Interviewer: The target is a DUF3630 domain-containing protein from Pseudomonas: MKNKIPPSELSIEKMHSGRSCLNLTSSVDWECFPDYADFILELLGGSIISKSDGADVRIWEVLIDNEYFFLAFDDFPVMITLESKSPQGDDYLPAFKALLVEKS

The starting antibody Fv, with each chain numbered sequentially, is: VH: QVQLVQSGAEVKKPGSSVKVSCKASGYTSTRLYIHWVRQAPGQGLEWMGIILLGVDYTYYNQRFKGRVTITADESTSTAYMELSSLRSEDTAVYYCARSVGLNGEFDYWGQGTLVTVSS VL: DIVMTQTPLSLSVTPGQPASISCRSSQSLVNSAGNNLLHWYLQKPGQSPQLLIYKASNRASGVPDRFSGSGSGTDFTLKISRVEAEDVGVYYCMQSLPLPRTFGQGTKLEIK

Predicted complex (target, then binder):
């Protein structure tokens, strides 16, 4: 059971905060987000540190290569993103994108 | 154990290019970064760039102004560093080194490859 | 680019005496997880560099306990409690926080 990561949909954008994020998919819903998160983190070699679920969003703090990120689910519109929390985290996103493209 | 074995010493003329290889063996991680570092005679260490093995990711030190190209052959677990438009000041020992993550320490180093640029 | 400054650049030590090498960075080396991304290497004569200390204070495998690292943020120190003949070489600090990676200029340790 493997969640699909369409390579053409992986994109890096600058968020309003000034930090970068990696857009992952719009094809995974609220109920499937936990399994998708486990799949992504296995590919990136990361782990879940904490989970915060609200009414419309799920914001999970993850640790990858000794740097913290947010793995976020947004329900309107549906999107899962990996968000950088630091200028140094921004530097990781191109490498993470490359890993996900190769392994998908 | 992890081992990095580099190609042998080279003598080059100014204006030419050199390509140094670094074969990695004994590793068990799918996230392996190979860095290239050079050391001119009697001088310190200078970081040149990085490649993530098995994927299309590189980053270059801007000090080399596009003269360095780092590539890899995943089937042989070998990274390559090519330095073009060689000058006498490029005479140095070129090392490869690995890290497990992007921000990791260099835990294993190759034996070094002396490149001599002379007319 | 982060500038890494080592002091002293040269050190001459009587065997059995302590040694201390300072490394100072132009910016904080603390990442979001609270780790200091500062590492120490020793290059013995005629050899490749080898890892001594990673993340400021952790000894690499096989490194004797007379080597210790300390410091945080911008100021870091490598200490050798009792210098031995095999400790001769050049010591480098390196930061791995932002790209590009940068090294200190090195500290040559000699035996008197």
């Amino acid at each position: 059971m493997k969640n699909k990561i369409p390579p053409s949909e992986l994109s890096i954008e600058k968020m309003h905060s000034g930090r970068s994020c990696l857009n992952l998919t719009s094809s995974v819903d609220w109920e499937c987000f936990p399994d998708y998160a486990d799949f992504i983190l296995e590919l990136l070699g990361g782990s879940i540190i904490s989970k915060s679920d609200g009414a419309d969003v799920r914001i999970w703090e993850v640790l990858i290569d000794n740097e913290y990120f947010f793995l976020a689910f947004d329900d309107f519109p549906v999107m899962i993103t990996l968000e950088s929390k630091s200028p140094q985290g921004d530097d990781y996103l191109p490498a993470f994108k490359a890993l996900l493209v190769e392994k998908s | 154990q992890v081992q990095l074995v580099q190609s042998g010493a080279e003598v080059k003329k100014p204006g030419s290019s050199v390509k140094v290889s670094c074969k990695a063996s004994g590793y068990t991680s799918t996230r392996l970064y190979i860095h290239w570092v050079r050391q001119a005679p009697g001088q310190g260490l200078e970081w040149m760039g990085i490649i993530l093995l098995g994927v299309d990711y590189t980053y270059y030190n801007q000090r080399f102004k596009g003269r360095v190209t780092i590539t890899a052959d995943e089937s042989t677990s070998t990274a390559y560093m090519e330095l073009s438009s060689l000058r006498s000041e490029d005479t140095a020992v070129y090392y490869c080194a690995r890290s497990v993550g992007l921000n990791g320490e260099f835990d294993y180093w190759g034996q070094g490859t002396l490149v001599t640029v002379s007319s | 680019d982060i500038v890494m400054t080592q002091t002293p650049l040269s050190l001459s030590v009587t065997p059995g005496q302590p040694a201390s090498i300072s490394c100072r960075s132009s910016q904080s080396l603390v990442n979001s997880a609270g780790n200091n991304l500062l590492h120490w290497y020793l290059q013995k004569p005629g050899q490749s560099p080898q890892l001594l200390i990673y993340k400021a204070s952790n000894r690499a495998s096989g490194v004797p306990d007379r080597f210790s690292g300390s410091g945080s943020g911008t100021d870091f120190t490598l200490k050798i409690s009792r210098v031995e003949a095999e400790d001769v070489g050049v010591y480098y600090c390196m930061q791995s926080l932002p790209l590009p990676r940068t090294f200190g200029q090195g500290t040559k340790l000699e035996i008197k």

Designer: All structures and outcomes here are computed predictions, plausible but unverified by measurement.

Interviewer: How does heavy-chain p.Leu52Phe compare with the starting design in affinity?

Designer: It is predicted to fall far short. Leucine rests against target Leu99, whereas the phenylalanine mutant has no reliable bound pose. Both are hydrophobic, so the larger, rigid ring may simply not fit.

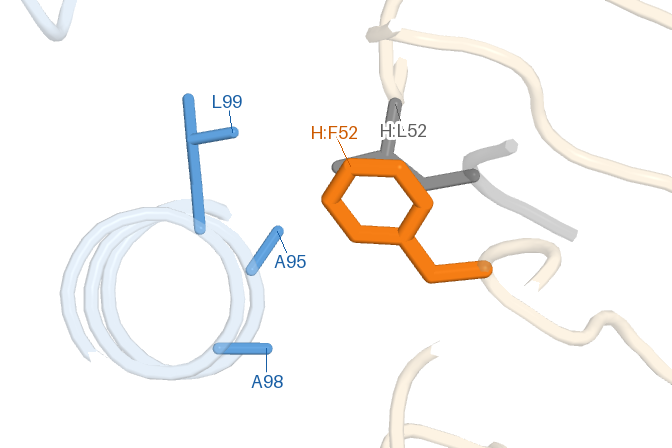
Heavy-chain p.Leu52Phe, with the old side chain gray, the new one orange, and target Ala95, Ala98 and Leu99 blue. These views use one predicted model apiece and draw its polar contacts as dashes; a bond that most other predictions lack is treated as absent in the text.

Interviewer: Should light-chain p.Lys55Trp be considered a gain-of-binding mutant?

Designer: Yes, the predicted gain is large. Lysine only grazes target Asn66, while tryptophan packs against it, perhaps because a broad ring suits the flat amide. This becomes the current lead.

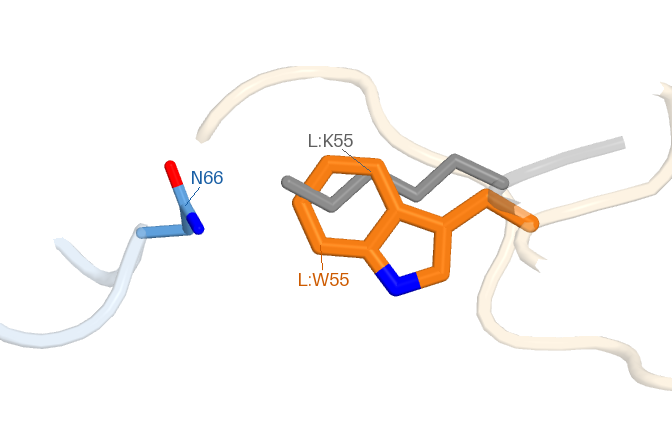
Light-chain p.Lys55Trp beside target Asn66.

Interviewer: True or false: with heavy-chain p.Tyr57Met, the antibody binds less well than the current lead.

Designer: True, far less well in the prediction. Tyrosine lies against Pro94 and Ala95 on a target helix, and methionine yields no dependable pose. A flexible chain probably cannot reproduce the ring's fit.

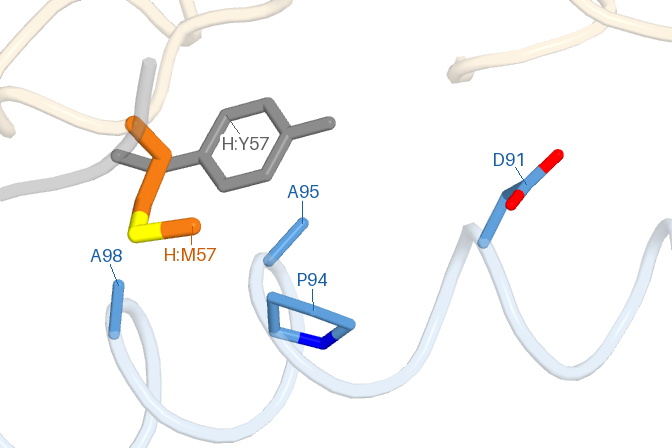
Heavy-chain p.Tyr57Met near target Pro94 and Ala95.

Interviewer: Is heavy-chain p.Asn103Ser a help, a hindrance or neither?

Designer: A large predicted hindrance. Asparagine both hydrogen-bonds to target Tyr92 and packs against it. The shorter serine keeps only the bond, suggesting that the packing matters, even though heavy-chain Arg31 gains contact with target Leu44.

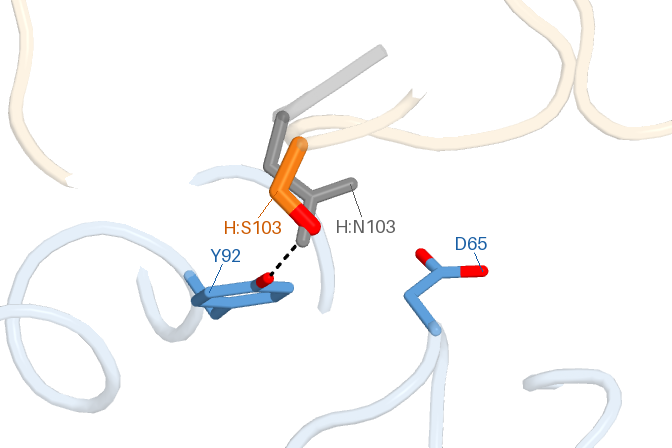
Heavy-chain p.Asn103Ser with target Asp65 and Tyr92.

Interviewer: Will heavy-chain p.Gly54Ser let the antibody engage the target more strongly?

Designer: No, much less strongly, as modelled. Glycine skims target Glu102, and serine skims both that and Leu99, which hardly explains the loss. The loop may need a backbone shape that favors glycine.

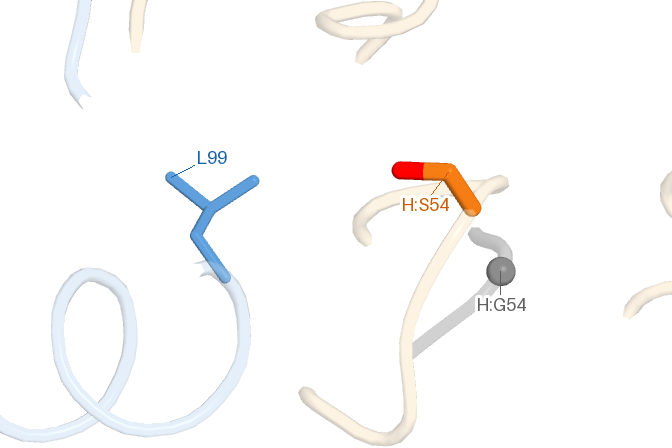
Heavy-chain p.Gly54Ser beside target Leu99.

Interviewer: How does heavy-chain p.Leu52Ile compare with the current lead?

Designer: Its computed affinity is far lower. Where leucine sits against target Leu99, isoleucine only brushes it and Ala95. Heavy-chain Arg31 loses its salt bridge to target Asp65, and heavy-chain Val55 leaves target Glu102, despite some new contacts elsewhere. Since phenylalanine also fares badly, leucine's particular shape seems to count.

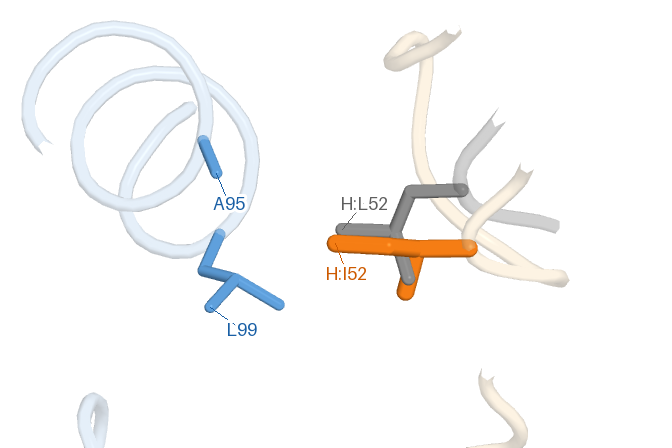
Heavy-chain p.Leu52Ile with target Ala95 and Leu99.

Interviewer: Does heavy-chain p.Tyr57Leu count as a gain of binding?

Designer: No, a large loss is predicted. Tyrosine's contact with target Pro94 and Ala95 gives way to an uncertain placement of the antibody. As with methionine, hydrophobicity alone appears insufficient.

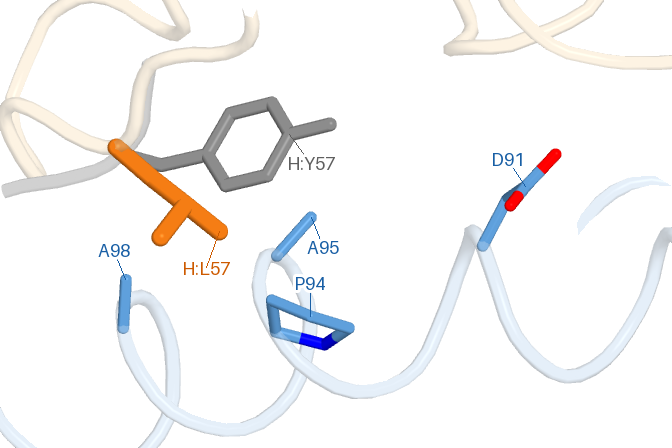
Heavy-chain p.Tyr57Leu laid onto the earlier design's pose, near target Pro94 and Ala95.

Interviewer: True or false: light-chain p.Ala33Val weakens binding relative to the current lead.

Designer: False; it is expected to bind better. Alanine contacts only target Asn66, while valine also reaches Glu67 and Tyr68 on the adjoining strand. Its extra methyl groups plausibly fill spare room. The replacement joins the current lead.

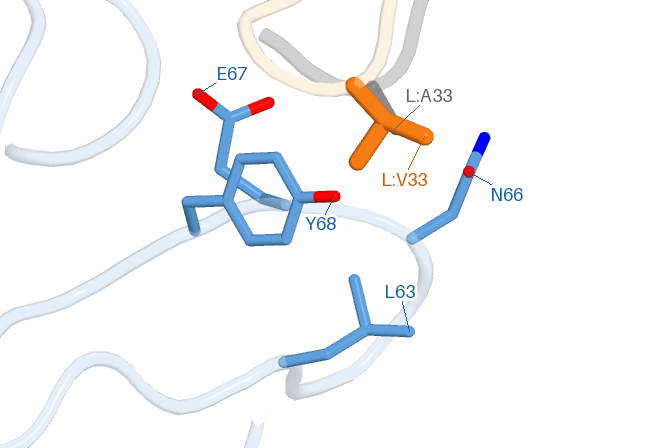
Light-chain p.Ala33Val with target Asn66, Glu67 and Tyr68.

Interviewer: What is your verdict on heavy-chain p.Asn103Asp: help, hindrance or neither?

Designer: A hindrance, by prediction. Asparagine's hydrogen bond and packing with target Tyr92 dwindle to glancing contacts with Asp65, Asn66 and Tyr92. Light-chain Asn31 and Ser32 also lose hydrogen bonds to the target backbone. The new negative charge may be unwelcome near target Asp65.

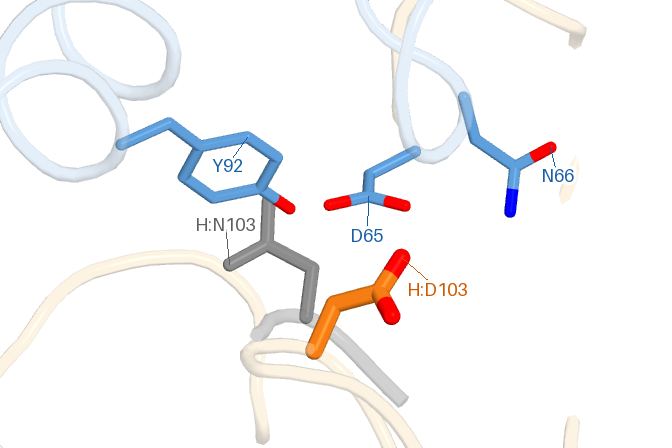
Heavy-chain p.Asn103Asp with target Asp65, Asn66 and Tyr92.

Interviewer: Will heavy-chain p.Tyr57Trp make the antibody hold on more strongly?

Designer: No, the modelled hold is far weaker. Tryptophan retains target Pro94 and Ala95 and adds Ala98, but light-chain Leu99 loses its packing and backbone hydrogen bond with target Asp91. The bigger ring may gain local contact at its neighbor's expense.

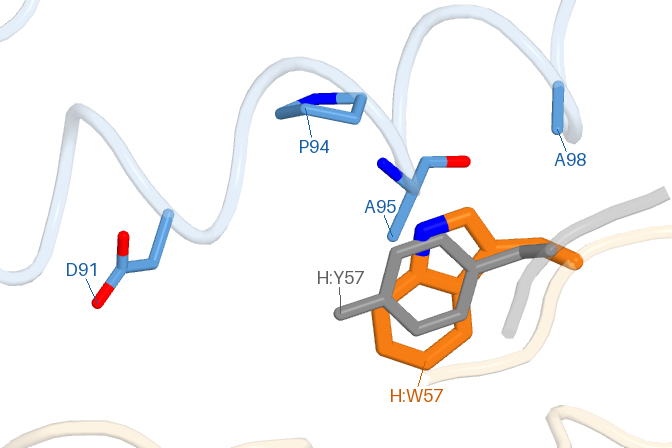
Heavy-chain p.Tyr57Trp with target Asp91, Pro94, Ala95 and Ala98.

Interviewer: How does heavy-chain p.Asn103Tyr measure up to the current lead?

Designer: It falls far short in predicted affinity. Asparagine fits against target Tyr92, but with tyrosine no convincing complex emerges. Smaller, charged and bulkier replacements all lose, suggesting that a compact neutral amide suits this spot.

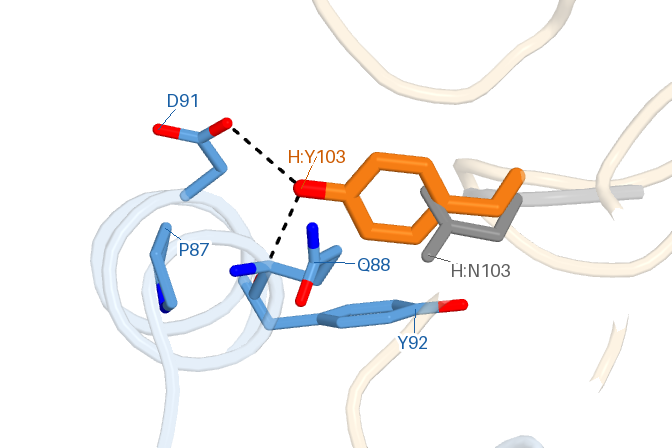
Heavy-chain p.Asn103Tyr near target Gln88, Asp91 and Tyr92.

Interviewer: Is light-chain p.Ser32Phe a gain-of-binding mutant?

Designer: No, computed binding drops sharply. Serine hydrogen-bonds to target Glu67 and the backbone of Tyr68, and nestles against Tyr68. Phenylalanine leaves the pose unresolved, perhaps because it removes the hydroxyl and needs much more space.

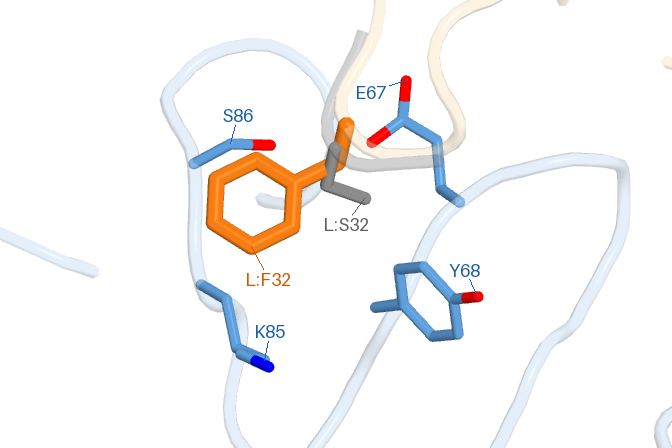
Light-chain p.Ser32Phe near target Glu67 and Tyr68.

Interviewer: True or false: with light-chain p.Pro98Leu, binding no longer matches or beats the current lead.

Designer: False; predicted binding improves. Proline scarcely reaches target Gln88 and Asp91, whereas leucine settles against Pro87 and Gln88. Heavy-chain Leu102 gains a backbone hydrogen bond to target Asp65. These gains apparently outweigh losses that include heavy-chain Arg31's salt bridge to that aspartate and light-chain Ser32's bond to the target backbone. The current lead takes on this replacement.

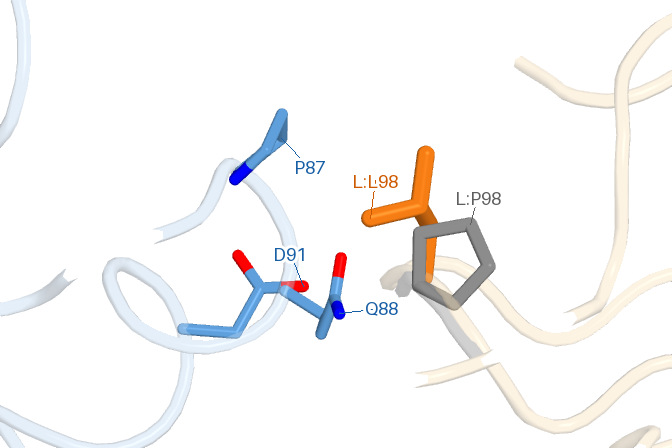
Light-chain p.Pro98Leu with target Pro87, Gln88 and Asp91.

Interviewer: Does light-chain p.Trp55Arg help, hinder or do neither?

Designer: Neither, really, in the prediction. Tryptophan covers target Asn66, while arginine makes no lasting contact. Hydrogen bonds from heavy-chain Asn103 to target Tyr92 and from light-chain Asn35 to target Asn66 also vanish, so the contacts do not explain the tie. Tryptophan stays.

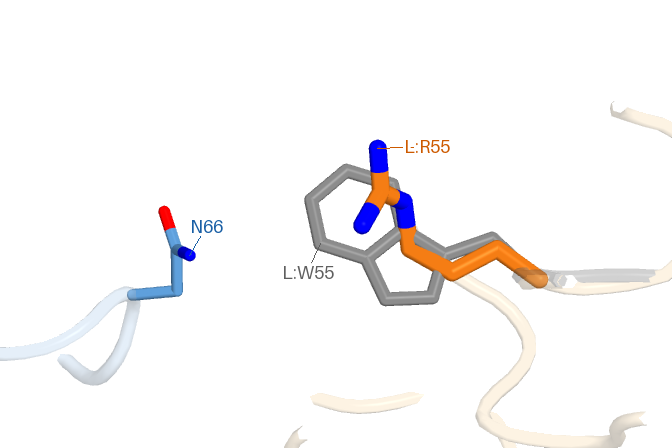
Light-chain p.Trp55Arg beside target Asn66.

Interviewer: Will light-chain p.Val33Gln let the antibody engage more strongly?

Designer: No, less strongly, as computed. Glutamine keeps valine's contacts with target Asn66 and Tyr68 and adds Leu63, but light-chain Asn35 loses its hydrogen bond to target Asn66. A longer, polar side chain may cost more to bury than its reach repays.

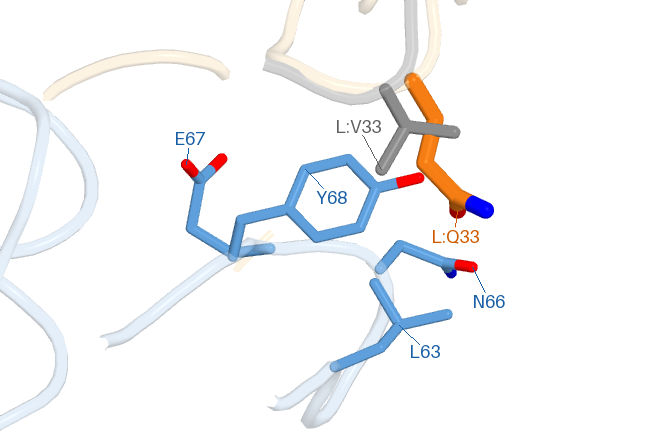
Light-chain p.Val33Gln with target Leu63, Asn66 and Tyr68.

Interviewer: How does light-chain p.Leu97Tyr compare with the current lead?

Designer: It is predicted to fall far behind. Tyrosine preserves leucine's contact with target Gln88 and adds a hydrogen bond. However, light-chain Leu98 loses its packing with target Gln88, light-chain Ser32 its packing with target Tyr68, and heavy-chain Leu102 its bond to target Asp65. Some polar contacts return, including heavy-chain Arg31's salt bridge, but the ring seems to disturb the wider fit.

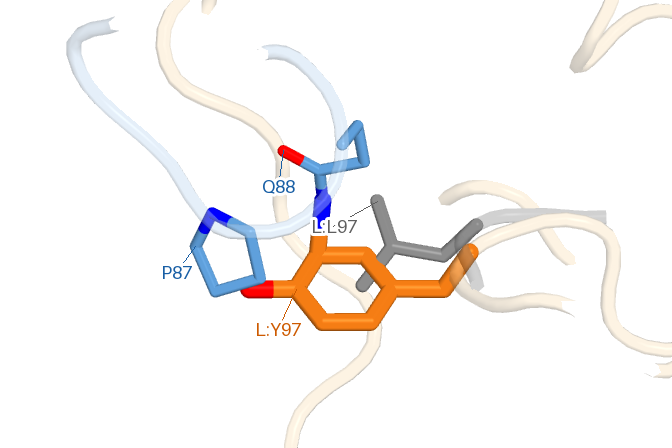
Light-chain p.Leu97Tyr with target Pro87 and Gln88.

Interviewer: Which design is best overall?

Designer: The one combining light-chain p.Ala33Val, p.Lys55Trp and p.Pro98Leu. Its interface is confidently modelled, and it is predicted to bind far better than the start. Its sequence is: VH: QVQLVQSGAEVKKPGSSVKVSCKASGYTSTRLYIHWVRQAPGQGLEWMGIILLGVDYTYYNQRFKGRVTITADESTSTAYMELSSLRSEDTAVYYCARSVGLNGEFDYWGQGTLVTVSS VL: DIVMTQTPLSLSVTPGQPASISCRSSQSLVNSVGNNLLHWYLQKPGQSPQLLIYWASNRASGVPDRFSGSGSGTDFTLKISRVEAEDVGVYYCMQSLLLPRTFGQGTKLEIK

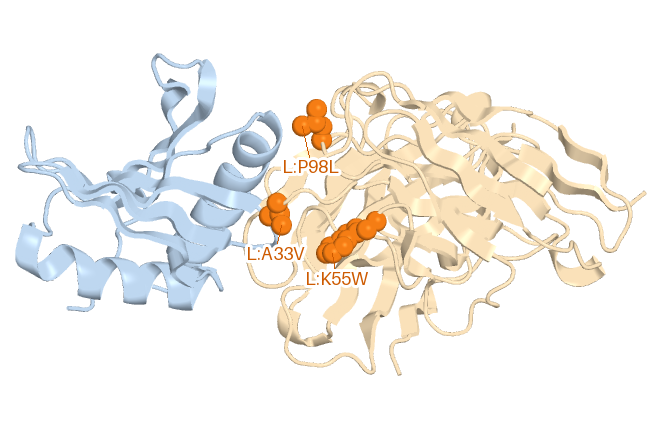
The whole final complex, with the target pale blue, the antibody pale orange and side chains that differ from the start as orange spheres.

Interviewer: What does this target want from a binder?

Designer: On the heavy chain, the predictions favor close fits to the target's helical surface: Leu52 against target Leu99, the Tyr57 ring against target Pro94 and Ala95, and the neutral amide of Asn103 at target Tyr92, with glycine kept at position 54.

On the light chain, they favor small, hydrogen-bonding Ser32 at target Glu67, compact Val33 against target Asn66 and Tyr68, and leucines at 97 and 98 around target Gln88. At light-chain position 55, tryptophan beats lysine, although arginine does about as well as tryptophan in the later design.

They argue against large rings at heavy-chain 52 and 103 or light-chain 32 and 97, a negative charge at heavy-chain 103, and swapping heavy-chain Tyr57 for a nonaromatic chain or a larger ring. An added contact appears worthwhile only when it outweighs what the rest of the interface gives up.